# Designing a minibinder against a C4-type zinc ribbon protein

The target was a C4-type zinc ribbon domain-containing protein from unclassified Verrucomicrobiota.

Target sequence, possibly one domain of the protein: MSTIVNDLFALQQILARGDSAPAAKMALIQPLRERVPPAILAHFLRSLACGRRGVSLVRHGVCSECHIRVARATIHSLARPTDLHLCESCGAFLMLAPEEMPEAVPAPTPLAPAGPRRRGRPATLVVA

Starting binder: SKERIRIKQFEIMFRIMDARAAGGPSEADKAEIRRMYREVIRERRRLGLSDPEFERFVEEVLRQ

Every structure and every effect on binding described here was computed, not measured.

## 1. F14K/F57L

On the binder's first helix, F14 lay against target L11, I29, R33, L41 and L45; on its third, F57 touched target P22 and M26. F14K/F57L: probably a much worse binder than the start, by prediction. No reliable pose emerged. Burying a charge among leucines may have been costly, though F57L could also have contributed.

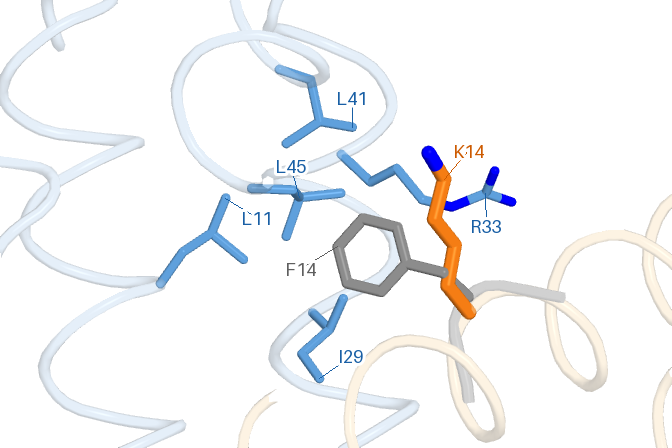
F14K laid onto the earlier pose, with the old side chain gray, the new one orange, and target L11, I29, R33, L41 and L45 blue. The close-ups each come from a single predicted structure, whose polar contacts are dashed; only those that persist from model to model count as bonds in the text.

## 2. E53R

Binder E53, on the third helix, grazed target A21 and P22. With E53R, the binder was predicted to grip worse than the start. Its placement became uncertain, which such faint original contacts did not explain.

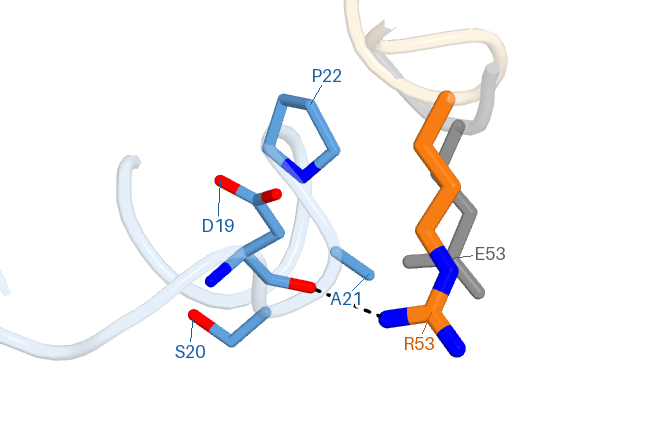
E53R beside target D19, S20, A21 and P22.

## 3. F14L

This change replaced only the binder's F14, in its mostly hydrophobic site. F14L likely made the modelled binder neither tighter nor looser, and was not kept. Leucine retained just the contact with target L45, suggesting that an aromatic ring was not essential here.

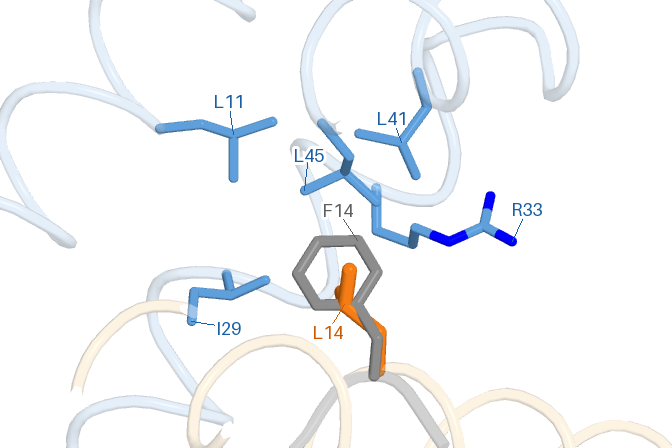
F14L with target L11, I29, R33, L41 and L45.

## 4. F14Q/F57L

Binder F14, among the target's leucines, and F57, on target P22 and M26, were again replaced together. F14Q/F57L: predicted to be a worse binder than the start. It found no dependable pose. A polar amide probably suited the site poorly, but F57L was never tested alone.

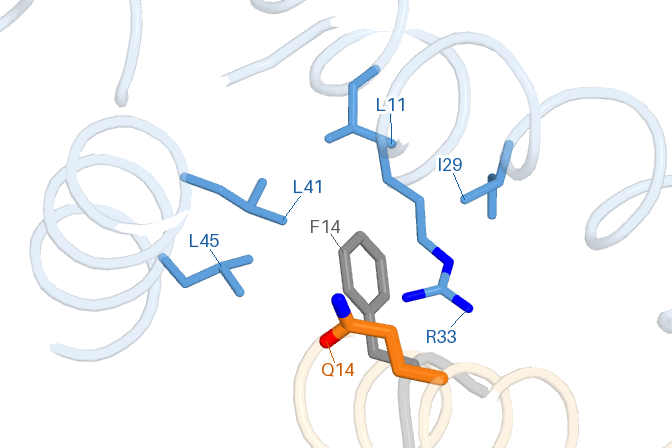
F14Q with target L11, I29, R33, L41 and L45.

## 5. I7V/M13F

On the first helix, binder I7 touched target L48 and A49, and M13 touched target P22, K25 and M26. With I7V/M13F, the binder was predicted to grip better, becoming the best design so far. V7 added target L45, while F13 kept methionine's partners. Binder E3 and R6 reached target G51 and L15 respectively, while binder M17 lost target R33 and binder F54 lost target P22. The helix may have settled more snugly, but neither change could be credited alone.

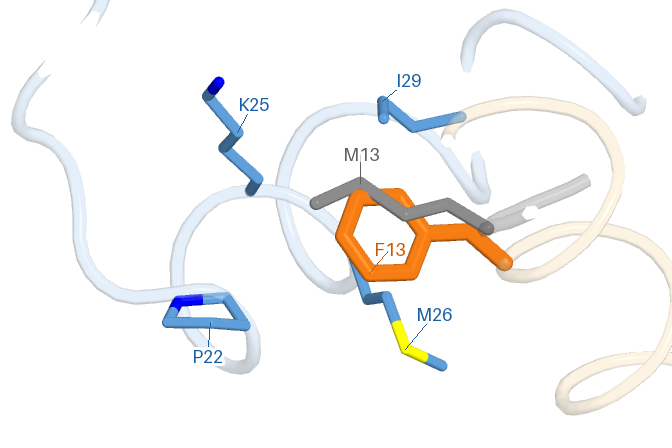
M13F with target P22, K25, M26 and I29.

## 6. E3G/R20L

Near opposite ends of the first helix, binder E3 rested on target G51 and R20 brushed target M26. E3G/R20L likely made the modelled binder tighter, and both changes were carried forward. G3 only skimmed target L48 and A49, and L20 stayed marginal to M26. Binder F10 gained target L45 and lost target I14. These small shifts gave no clear explanation.

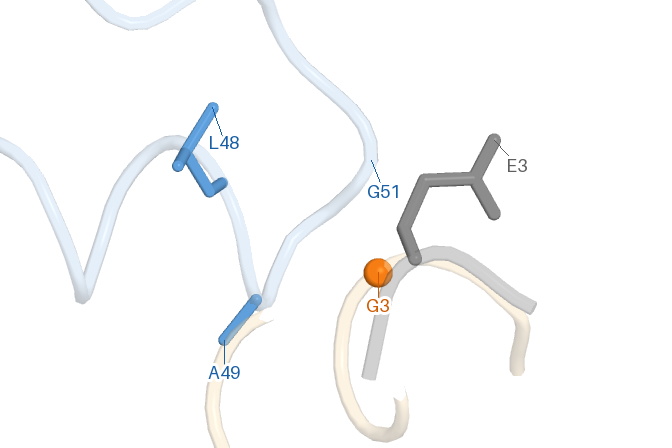
E3G with target L48, A49 and G51.

## 7. V7S

Binder V7 sat against target L45, L48 and A49. V7S: predicted to be a better binder, and adopted as the best design so far. Serine still packed on L48 and A49 and hydrogen-bonded to the L45 backbone. Binder R4 also gained a backbone-to-backbone hydrogen bond with target L48. The small hydroxyl side chain probably let the helices approach closely while satisfying an exposed backbone group.

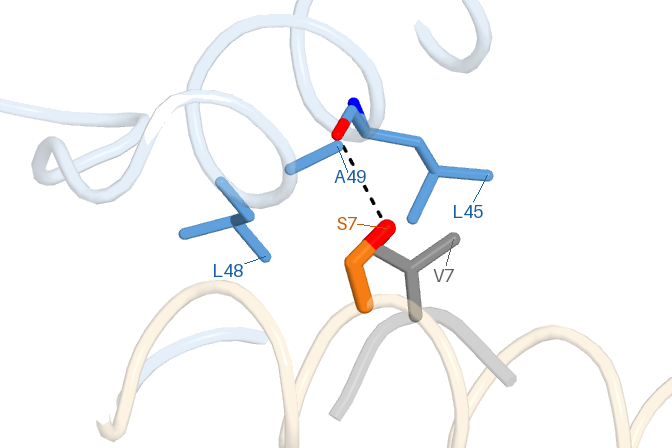
V7S with target L45, L48 and A49.

## 8. M17Q

Binder M17, on the first helix, touched target M26, Q30 and R33. With M17Q, the predicted grip was about the same, so methionine stayed. Glutamine packed on M26 and Q30 and hydrogen-bonded to Q30 and the M26 backbone. Those bonds may only have repaid the cost of taking the amide out of water.

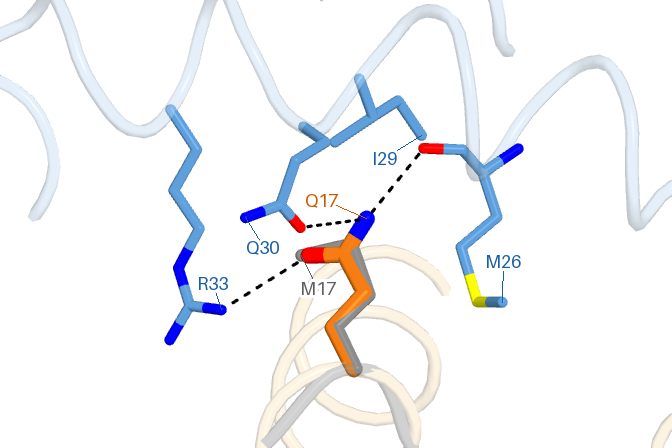
M17Q with target M26, I29, Q30 and R33.

## 9. S1L/R4W

The binder's terminal S1 grazed target G51, while R4 packed on target A49 and made its backbone bond to L48. S1L/R4W likely made the modelled binder much looser than the best design so far. W4 preserved both interactions and L1 made no lasting contact, but binder R6 lost target L15 and A16. The added bulk may have disturbed this end of the helix, though the contacts hardly explained so large a drop.

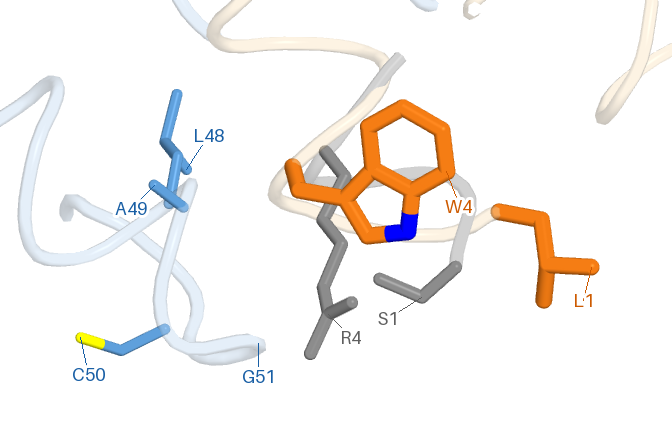
S1L/R4W with target L48, A49, C50 and G51.

## 10. F10M/I16V

On the first helix, binder F10 nestled among target L11, L15, I29, F44, L45 and L48, and I16 touched target M26. F10M/I16V: predicted to be a much worse binder. The complex could not be modelled reliably. Flexible methionine plausibly filled the pocket less well than a rigid ring, although trimming I16 may also have mattered.

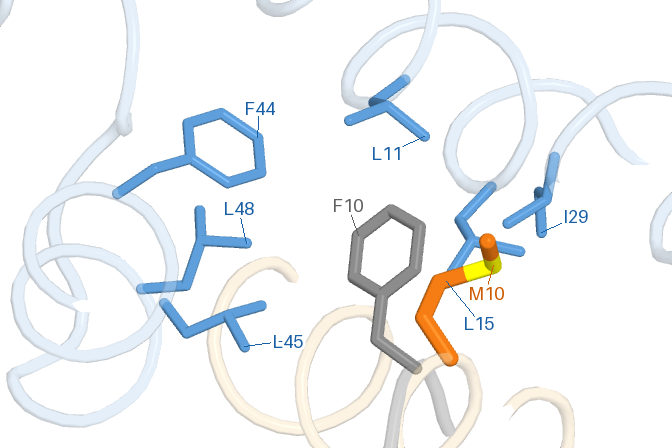
F10M laid onto the earlier pose, with target L11, L15, I29, F44, L45 and L48.

## 11. M17Q/E53D

Binder M17 lay on target M26, Q30 and R33, and binder E53 now packed on target P22. With M17Q/E53D, the binder was expected to grip about as well as the best design so far, and neither change was kept. Q17 hydrogen-bonded to target Q30, R33 and the M26 backbone, while D53 still touched P22. Extra polar bonds again brought no evident gain.

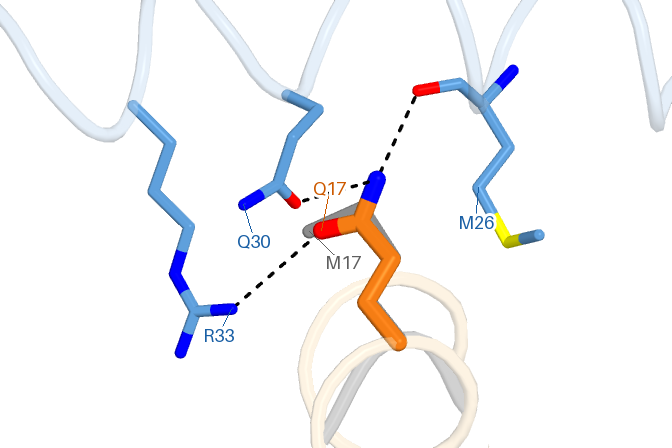
M17Q with target M26, Q30 and R33.

## 12. Q9A/F14M

Binder Q9, on the first helix, brushed target L15, while F14 packed on target I29, R33 and L41. Q9A/F14M likely made the modelled binder much looser. No trustworthy pose resulted. Since leucine had been tolerated at 14, shape may have mattered as well as hydrophobicity, or alanine at 9 did harm of its own.

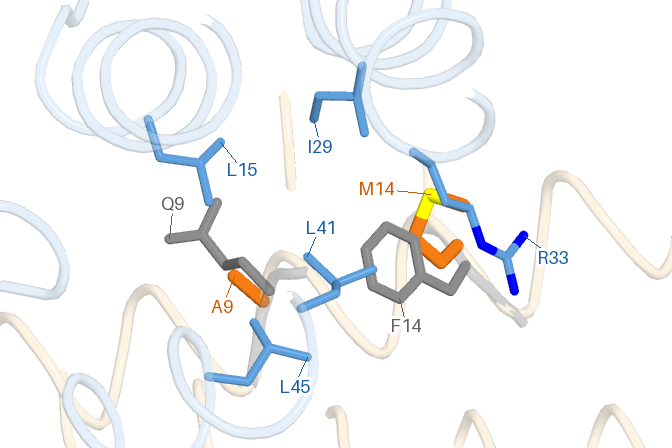
Q9A/F14M laid onto the earlier pose, with target L15, I29, R33, L41 and L45.

## 13. S7A/F13L

Binder S7 bonded to the target's L45 backbone and touched L48 and A49; binder F13 covered target P22, M26 and I29. S7A/F13L: predicted to be a much worse binder. A7 touched only A49 and L13 only M26, while binder M17 traded target R33 for I29. Losing the hydroxyl and the ring together probably loosened both sites.

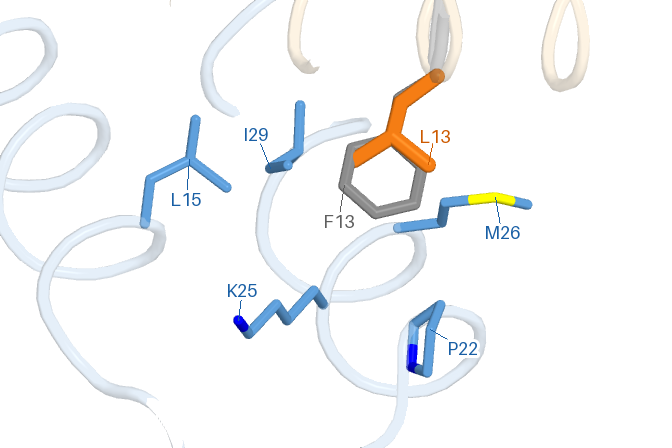
F13L with target L15, P22, K25, M26 and I29.

## 14. A21K/Y37N

Neither binder A21, on the first helix, nor Y37, on the second, touched the target consistently. With A21K/Y37N, the binder was predicted to grip better, making this the best design so far. K21 formed a salt bridge with target E34, while N37 stayed out of contact. Binder F14 traded target I29 for L45, and binder F54 regained target P22. The new charge pair was the likeliest cause, though it was not isolated.

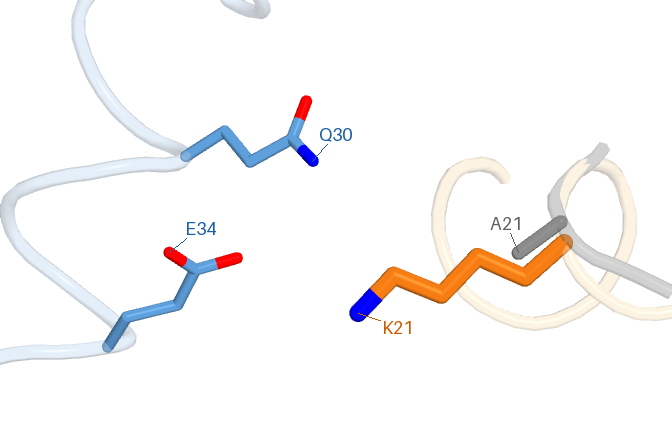
A21K with target Q30 and E34.

## 15. R4Y/F14H

Binder R4 held target L48 and A49, and F14 packed on target R33, L41 and L45. R4Y/F14H likely made the modelled binder much looser than the best design so far. Its position on the target became uncertain. Histidine may have been too polar for the leucines, but an aromatic residue at 4 had also accompanied an earlier drop.

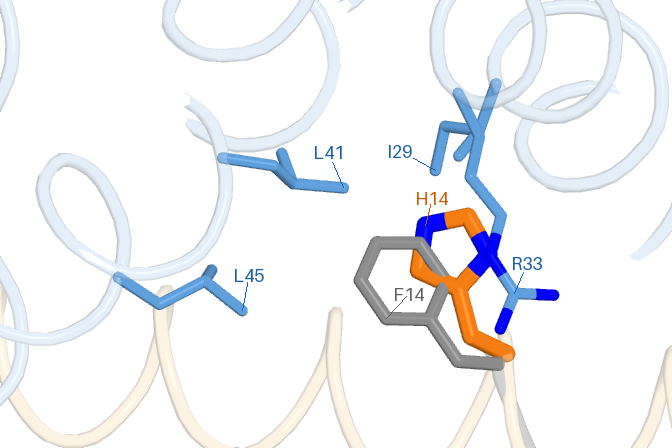
F14H laid onto the earlier pose, with target I29, R33, L41 and L45.

## 16. F10D/K21E

Binder F10 filled the hydrophobic pocket, and K21 paired with target E34. F10D/K21E: predicted to be a much worse binder. The pose shifted, with D10 forming a salt bridge to target K25 and E21 to target R33. Binder F14 moved onto target L15 and L48, while binder S7 lost its hydrogen bond and R6 its packing. The new salt bridges apparently could not replace the original anchors.

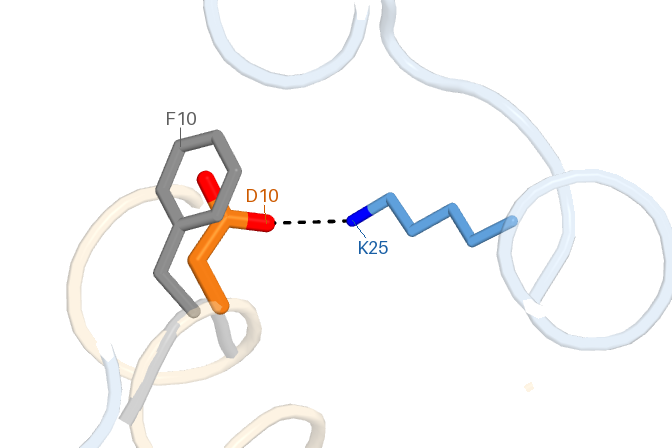
F10D with target K25, the old binder laid onto the new pose.

## 17. R6M/S7I

On the first helix, binder R6 lay along target L15 and A16, and S7 bonded to the target's L45 backbone. With R6M/S7I, the predicted grip was much worse. M6 kept only L15, and I7 packed on target L45 and A49 without the hydrogen bond. Binder F10 lost target F44 and L48, and binder F14 lost target L45. Isoleucine may have propped the helix away, consistent with the earlier gain from serine, though R6M could have shared the cost.

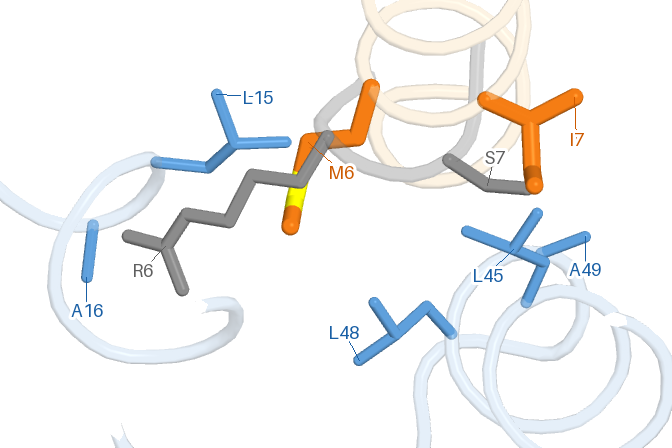
R6M/S7I with target L15, A16, L45, L48 and A49.

## 18. D18E/E53D

Binder D18, on the first helix, formed a salt bridge with target R33, and E53 touched target P22. D18E/E53D likely made the modelled binder much looser. No pose was well supported, although both charges were preserved. E53D had been tolerated alongside M17Q in an earlier design, which tentatively implicated the longer side chain at 18.

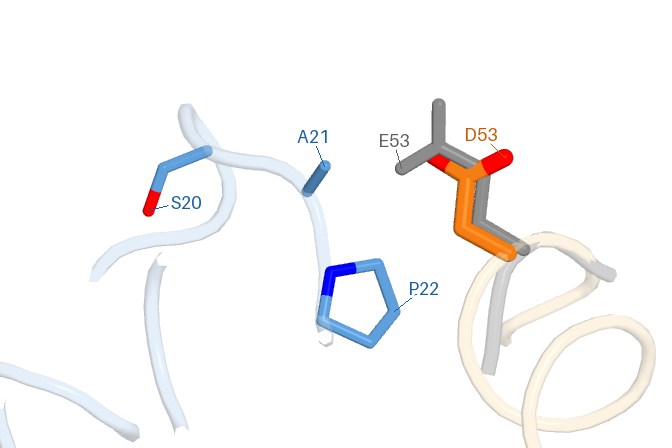
E53D laid onto the earlier pose, with target S20, A21 and P22.

## 19. F10H/M17H

Binder F10 occupied its pocket, and M17 touched target M26 and Q30. F10H/M17H: predicted to be a much worse binder. The variant could not be placed with confidence. A smaller, polar ring probably suited the pocket poorly, though histidine at 17 was not tested separately.

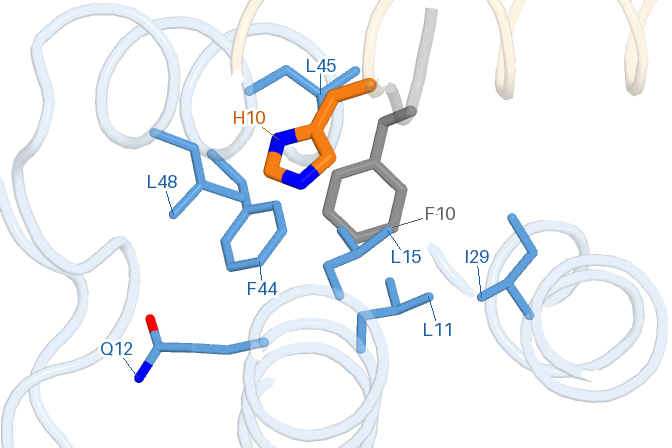
F10H with target L11, Q12, L15, I29, F44, L45 and L48.

## What this target wants from a binder

The best design overall was variant 14, which differed from the start by E3G/I7S/M13F/R20L/A21K/Y37N. It was predicted to bind far better, with a confidently modelled interface.

Final binder: SKGRIRSKQFEIFFRIMDALKAGGPSEADKAEIRRMNREVIRERRRLGLSDPEFERFVEEVLRQ

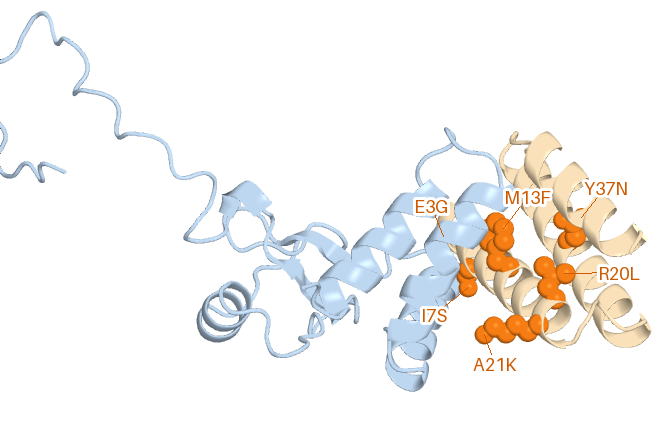
The final complex, with the target pale blue, the binder pale orange and the side chains that differ from the start as orange spheres.

The predictions favored a binder whose first helix laid hydrophobic side chains into the target's helical face. Binder F10 filled the pocket of target L11, L15, I29, F44, L45 and L48, and every variant replacing it fared far worse, though each carried a second change. Position 14 accepted phenylalanine or leucine against target L45. Binder F13, I16 and M17 covered target M26 and its neighbors, with glutamine also tolerated at 17. From the third helix, binder E53, F54 and F57 gathered around target P22.

At one end of the first helix, the predictions favored a small hydrogen-bonding serine at 7, supported by the backbone bond from binder R4 to target L48 and by binder R6 on target L15 and A16. At the other, they favored complementary charges: aspartate at 18 for target R33 and lysine at 21 for target E34.

They argued against arginine at 53 and, less directly because the changes came in pairs, against polar residues or methionine at 10 and 14, aromatics at 4, a return to bulk at 7, leucine at 13 and a longer acid at 18.